# Substitutions in an antibody Fv against a HicB-like antitoxin

The Fv's modelled footprint covered a strand face, its neighbouring loops and a helix of a HicB-like antitoxin domain-containing protein from Methanosphaerula palustris. All structures and binding changes came from computer prediction, with nothing measured at the bench.

Target: MRYLNYRILLRKEPESGYTTVTVPMLPGCVTYGETIDDAITMAREAIELSIEDLQEKGEDIPTEEGLLEYILTIEAHA

Starting Fv: VH: QVQLQESGPGLVKPSETLSLTCSISGVSMRREFLSWIRQSPGKGLEWIGYIFRLRNTIYNPSLKSRLTISVDTSKNQFSLKITSVTAADTAVYYCASAGIPSPGSNSYWGQGTPVTVSS VL: EIVLTQSPATLSVSPGGRASLSCRASQSIDDELSWYQQKPGQAPRLVIYGASYRETDISPRFSGSRSGTDFNLTISRMQSGDFAVYFCQQYYSVYLTFGQGTKLEIK

The two are predicted to dock like this:
Amino acid sequence: MRYLNYRILLRKEPESGYTTVTVPMLPGCVTYGETIDDAITMAREAIELSIEDLQEKGEDIPTEEGLLEYILTIEAHA
Amino acid sequence: QVQLQESGPGLVKPSETLSLTCSISGVSMRREFLSWIRQSPGKGLEWIGYIFRLRNTIYNPSLKSRLTISVDTSKNQFSLKITSVTAADTAVYYCASAGIPSPGSNSYWGQGTPVTVSS
Amino acid sequence: EIVLTQSPATLSVSPGGRASLSCRASQSIDDELSWYQQKPGQAPRLVIYGASYRETDISPRFSGSRSGTDFNLTISRMQSGDFAVYFCQQYYSVYLTFGQGTKLEIK
């Protein structure tokens, strides 16, 4: 297998100014960066390390096969 | 096998600088979140700070002005300095390493080193 | 600052019994919560990460869960090695915080 895809979720933390990154398919995989581009770079490395750890433990590597993501817009009520 | 060990003086005088070193083996320092955590009877566990990518340092805001965490890759060590110590800094100090990939997932810990701040 | 409030402060359970420890976050932290076990004279040991995922070599008797901002650690069929102090820790913020701990002792 040459390529795997993982969604990443980025969140700006106002108190620190950092952008935090979580990886929904890899629980516990969390990192951050000073900019969005830095956070993406850090996330790639964090994902690679998480996969290496799973391989070392002999565990299955989770994938996002069959996952569909959609963003719904709803009217907010005060 | 991943091993961490704290070292440093067990007694520090008030107003001086507390300085500790953590020696690491069995893992690449570049790939780790490397943390300092302390424990005292009055405060339980308190996160001090961590370093990752060998340069990005995040400190506990309540201690930030007195803290320095640094790394020496040639020795596989990272260190903690706390300036202007008081009795409130008396604690057992731990270094810890996240196995993968989160500062909240510390799989590896040193044994802890007690530090007393006393005249 | 994200405050984690653990309850009860002390919990007494008979060997073979079931323990449920609570950790409440002062705000939403998603699933970014870990549980640590600490025995006297030892460093903390990671038990649960991501609210519900067991660390390597942790018995399936340990289970973590979340409901909103309330997190629970449940230990079934208590063994002598399970009596310890348990701490929760959040990592939703880059500024990490611990709960104050729950002591789990023999009834």

HC and LC mark the antibody's heavy and light chains, each numbered sequentially. Every variant was built on and compared with the reference, the best design up to that point.

## HC Phe33Tyr, Ile100Pro; LC Tyr49His, Tyr91Lys

HC Phe33 lay against target Tyr32, HC Ile100 against target Ser50 and Asp53, LC Tyr49 against target Pro27 and Gly28, and LC Tyr91 against target Val30. The variant underperformed in silico and was dropped. HC Tyr33 added a hydrogen bond to target Thr31 and HC Pro100 met target Leu49, but both new LC residues largely lost contact, possibly leaving nonpolar surface uncovered.

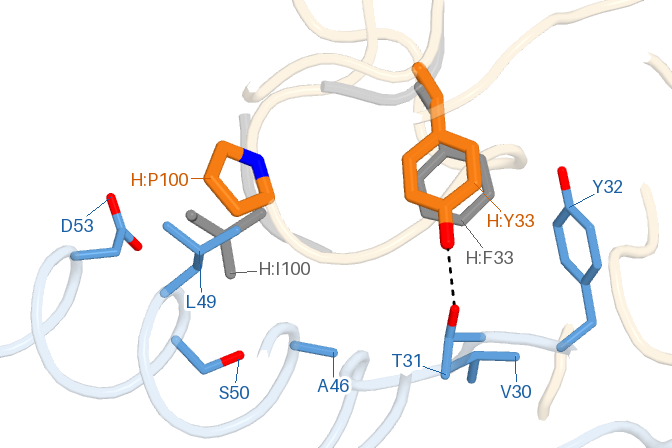
HC Phe33Tyr and Ile100Pro near target Thr31, Tyr32 and Leu49, with old side chains gray, new ones orange and target residues blue. Only one of the repeated predictions is pictured each time, with dashes for its possible hydrogen bonds; some don't hold up in repeat predictions, and the text doesn't count them.

## HC Arg55Lys

This CDR-H2 arginine had no stable contact. Computed binding was essentially unchanged, and the reference stayed. Lysine kept the charge and only grazed target Met42.

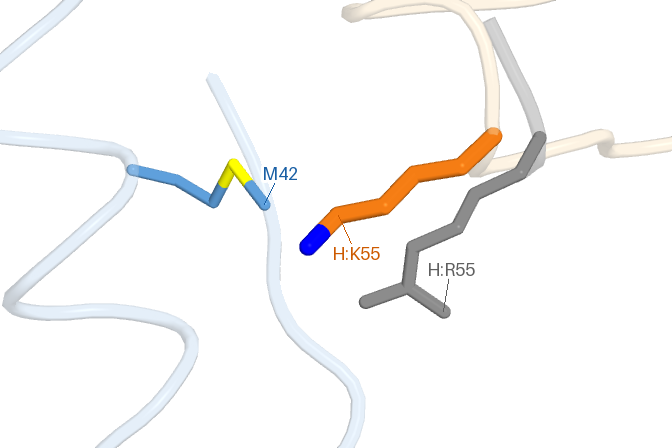
HC Arg55Lys beside target Met42.

## LC Tyr92Trp

In CDR-L3, Tyr92 rested against target Arg11 and hydrogen-bonded to it through side chain and backbone. Predicted binding held level, so tyrosine remained. Tryptophan kept the packing and backbone bond, suggesting the hydroxyl was dispensable.

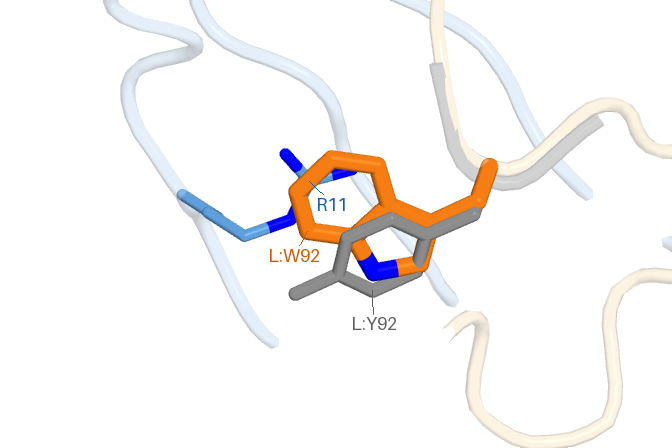
LC Tyr92Trp beside target Arg11.

## HC Arg53Phe, Asn56Asp, Ser102Phe; LC Glu32Leu

HC Arg53 paired with target Asp38 and touched Met42, while HC Asn56 hydrogen-bonded to target Glu34. HC Ser102 skimmed target Gly28 and Val30, and LC Glu32 target Thr22 and Val30. The variant outperformed in silico and became the reference.

HC Phe53 lay along target Met42, Glu45 and Leu49, HC Phe102 covered target Gly28 and Val30, and LC Leu32 met target Thr22. HC Asp56 hydrogen-bonded to target Tyr18 but sat near the like charges of Glu34 and Asp38. Added nonpolar packing plausibly helped, though no substitution was isolated.

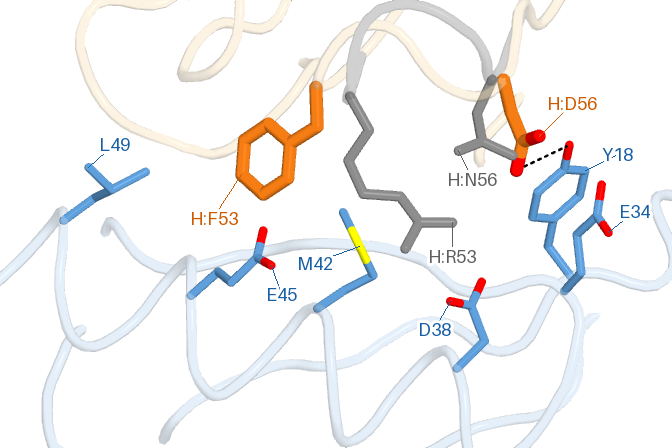
HC Arg53Phe and Asn56Asp with target Tyr18, Glu34, Asp38, Met42, Glu45 and Leu49.

## HC Arg31Leu, Phe53Tyr; LC Tyr92Asp, Ser93Ala

HC Arg31 paired with target Glu52 and touched Leu49, and HC Phe53 lay on the same helix. LC Tyr92 and Ser93 hydrogen-bonded to target Arg11 and Glu13, respectively. Predicted binding was far weaker, and the variant was discarded. No reliable pose emerged, so the loss of polar anchors on both chains is only a possible cause.

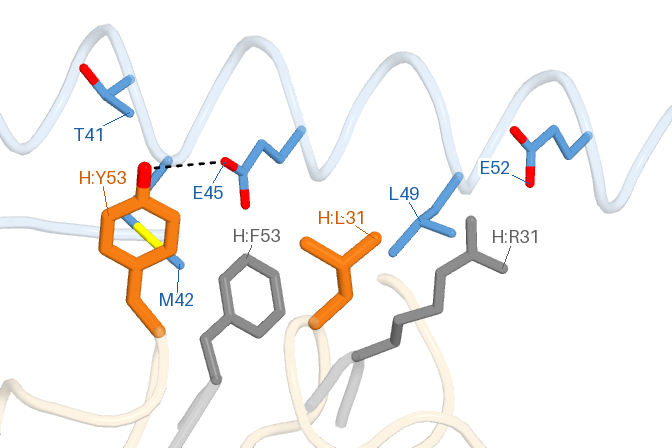
HC Phe53Tyr and Arg31Leu with target Met42, Glu45, Leu49 and Glu52.

## HC Ile58Val; LC Leu32Trp, Thr56Arg, Ser93Ile

HC Ile58 touched target Tyr18 and LC Leu32 target Thr22, while LC Thr56 and Ser93 hydrogen-bonded to target Lys57 and Glu13, respectively. Computed binding went down sharply, leaving the reference in place. Valine and tryptophan kept their partners, but both hydrogen bonds vanished. Arginine near target Lys57 and isoleucine against target Glu13 were probably poor chemical matches.

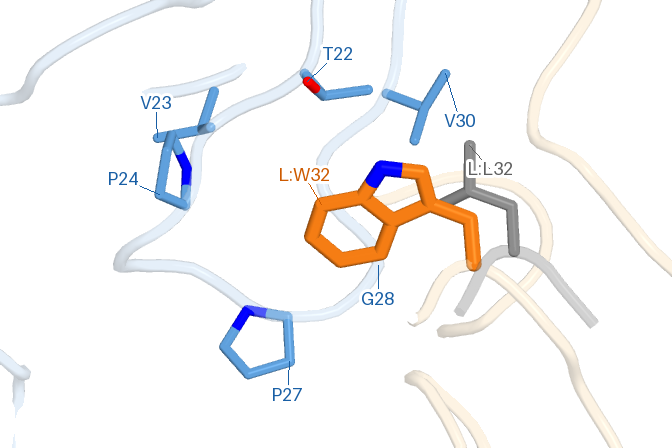
LC Leu32Trp near target Thr22, Pro27 and Val30.

## HC Arg31Ile, Phe52Tyr, Arg55Leu; LC Tyr95Ser

HC Arg31 engaged target Leu49 and Glu52, and HC Phe52 target Tyr18, Tyr32 and Met42. HC Arg55 now paired with target Asp38 and touched Met42, while LC Tyr95 covered target Glu15 and Ser16. This was a much poorer predicted binder and was set aside. HC Tyr52 hydrogen-bonded to target Thr31, but the other three replacements made no lasting contact. Losing two salt bridges to the acidic helix likely contributed.

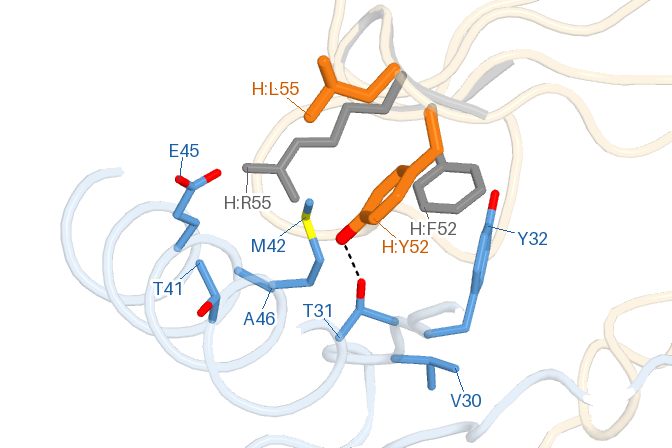
HC Phe52Tyr and Arg55Leu near target Thr31, Tyr32 and Met42.

## HC Arg55Lys, Ile100Thr

HC Arg55 engaged target Asp38 and Met42, and HC Ile100 touched target Gly28. The modelled interaction hardly moved, and neither substitution was kept. Threonine lost contact, while lysine preserved the salt bridge, suggesting either positive side chain could serve.

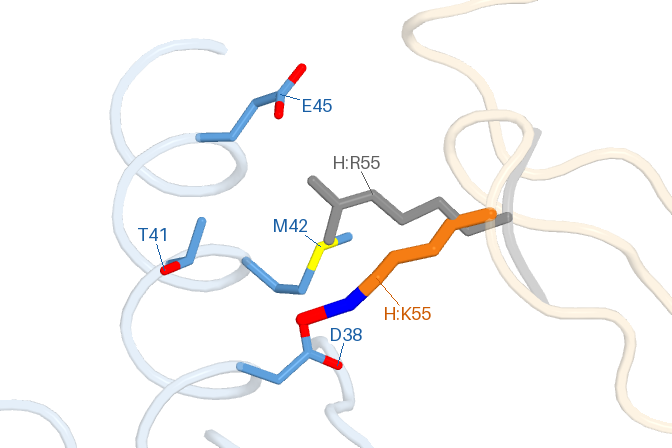
HC Arg55Lys near target Asp38 and Met42.

## HC Glu32Arg, Gly99Ile

Neither residue, in CDR-H1 and CDR-H3 respectively, had a stable target contact. Predicted binding was stronger, making this the new reference. HC Ile99 reached target Leu49 and Asp53, and HC Arg31 gained a salt bridge to target Glu45. HC Arg32 made no lasting contact. Filling space beside the helix may have helped, as may reversing a negative charge near an acidic surface; the two were not separated.

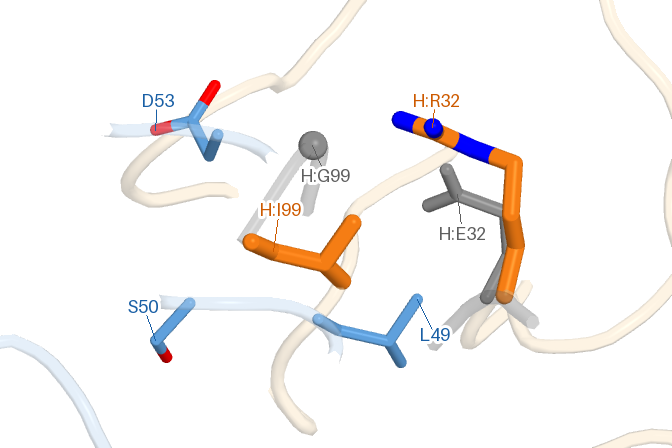
HC Gly99Ile and Glu32Arg with target Leu49, Ser50 and Asp53, the old binder overlaid on the new pose.

## HC Ile100Thr

Ile100 now only brushed target Gly28, Cys29 and Val30. Computed binding went up, and the variant became the reference. Threonine also made little contact, while HC Ile99 lost target Asp53 and LC Thr56 lost its hydrogen bond to target Lys57. The contacts did not explain the gain. Threonine had brought none alongside HC Lys55 earlier, so its effect may depend on the surrounding residues.

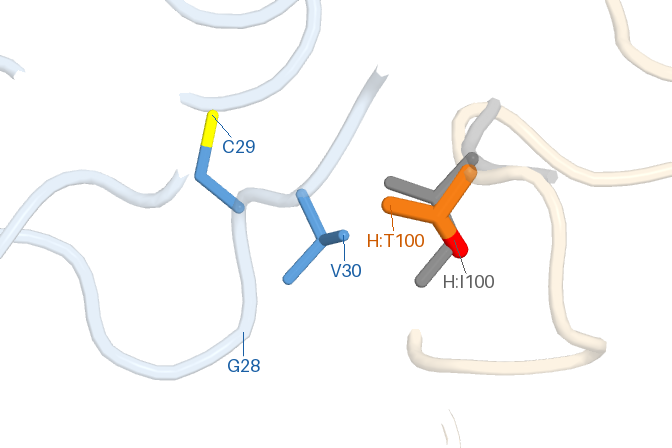
HC Ile100Thr beside target Gly28, Cys29 and Val30.

## LC Tyr49Arg

This framework tyrosine covered target Pro27 and Gly28. The variant performed comparably in silico and was not adopted. Arginine still touched target Pro27 and hydrogen-bonded to its backbone, perhaps compensating for the ring.

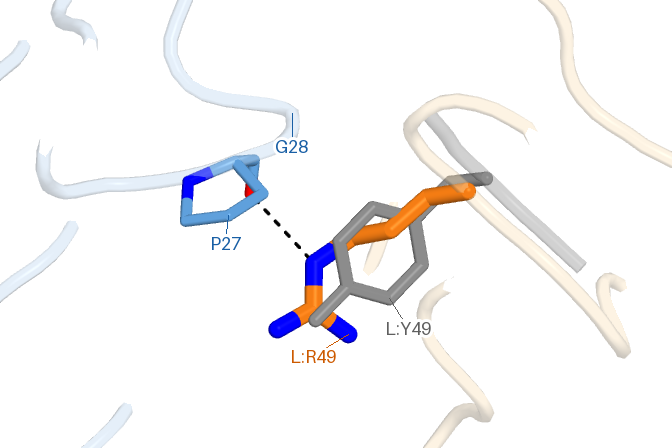
LC Tyr49Arg beside target Pro27 and Gly28.

## HC Phe102Val; LC Tyr92Asp

HC Phe102 by now just grazed target Gly28 and Val30, while LC Tyr92 held target Arg11. The modelled interaction got weaker, so the reference stood. Valine made no stable contact, and aspartate formed a salt bridge with target Arg11 and a backbone hydrogen bond to Thr20. The charge pair may not have replaced aromatic packing, although valine could also have been responsible.

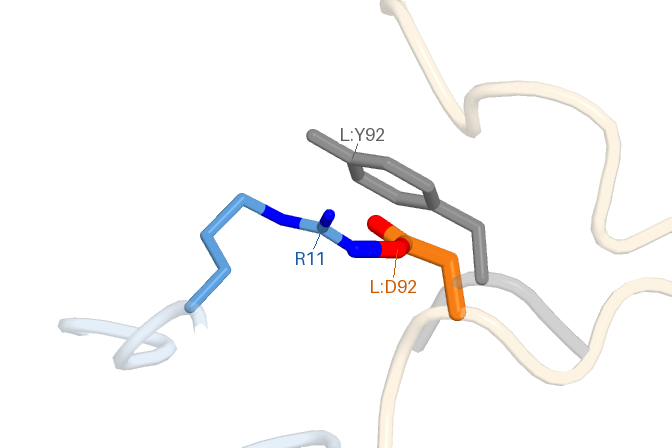
LC Tyr92Asp beside target Arg11.

## HC Tyr50Gln, Ser105Arg

HC Tyr50 rested on target Tyr32, and HC Ser105 lightly touched target Asp53 and Lys57. Predicted binding was similar, and the pair was not retained. Glutamine traded packing for a hydrogen bond to target Tyr32. Arginine paired with target Glu59 but approached Lys57, so attraction and repulsion may have cancelled.

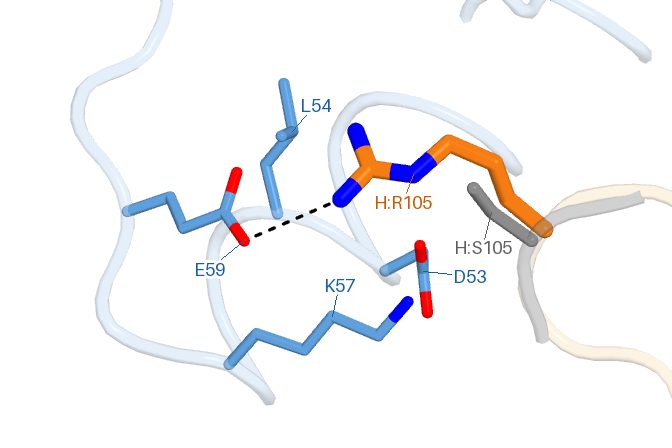
HC Ser105Arg near target Asp53, Lys57 and Glu59.

## LC Thr56Val

In CDR-L2, Thr56 touched target Lys57 and hydrogen-bonded to Glu59. Computed binding stayed about the same, and threonine was kept. The similarly shaped valine preserved only the packing, suggesting the hydrogen bond added little.

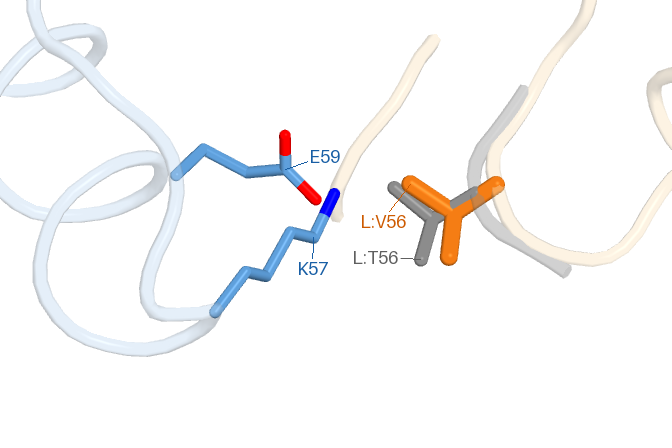
LC Thr56Val beside target Lys57 and Glu59.

## LC Tyr53Leu

This CDR-L2 tyrosine lay against target Pro27. The variant was an equivalent predicted binder, and the reference was unchanged. Leucine made the same contact, so nonpolar bulk apparently sufficed.

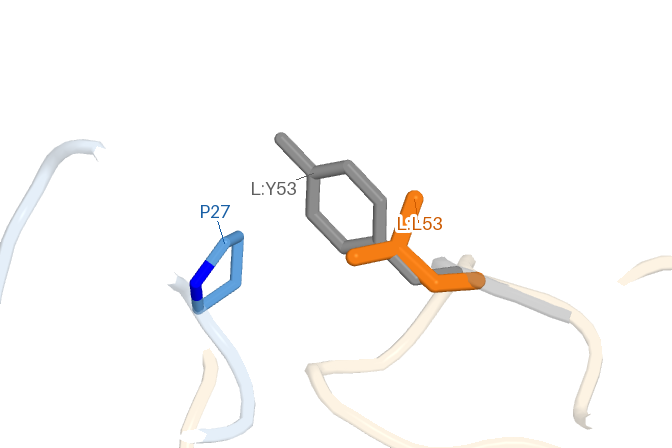
LC Tyr53Leu beside target Pro27.

## The final design and what the target favors

The best design carried HC Glu32Arg, Arg53Phe, Asn56Asp, Gly99Ile, Ile100Thr and Ser102Phe, plus LC Glu32Leu. Its predicted binding was far stronger than the starting Fv's, with a confidently modelled interface.

Final Fv: VH: QVQLQESGPGLVKPSETLSLTCSISGVSMRRRFLSWIRQSPGKGLEWIGYIFFLRDTIYNPSLKSRLTISVDTSKNQFSLKITSVTAADTAVYYCASAITPFPGSNSYWGQGTPVTVSS VL: EIVLTQSPATLSVSPGGRASLSCRASQSIDDLLSWYQQKPGQAPRLVIYGASYRETDISPRFSGSRSGTDFNLTISRMQSGDFAVYFCQQYYSVYLTFGQGTKLEIK

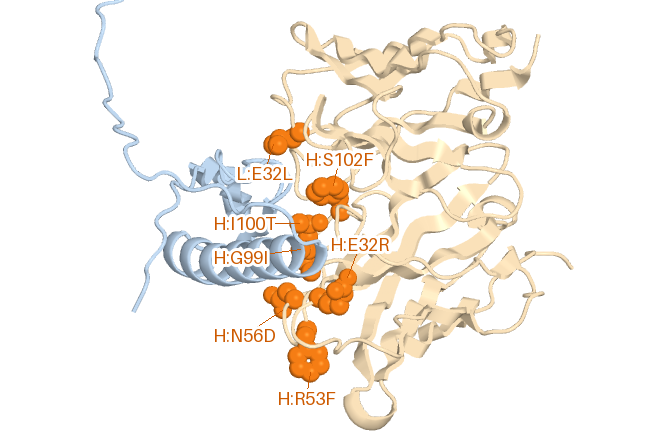
The final complex, with the target pale blue, the binder pale orange and side chains that differ from the start as orange spheres.

On the helix, the predictions favored positive side chains at HC 31, facing target Glu45 and Glu52, and HC 55, facing target Asp38. Nonpolar HC Phe52 and Ile99 covered target Met42 and Leu49. HC Phe53 and Phe102 had no firm contacts in the final model, leaving their roles uncertain.

On the strands, the favored arrangement surrounded target Tyr18 and Tyr32 with aromatic or aliphatic residues, including HC Phe33, HC Ile58 and LC Val94. It placed an aromatic ring at LC 92 against target Arg11 and a hydrogen-bond donor at LC 93 toward target Glu13. Contacts with target Pro27 tolerated arginine at LC 49 or leucine at LC 53.

The predictions argued against nonpolar replacements at HC 31, HC 55 and LC 93, and against aspartate at LC 92, though each was tested only in combination with other substitutions.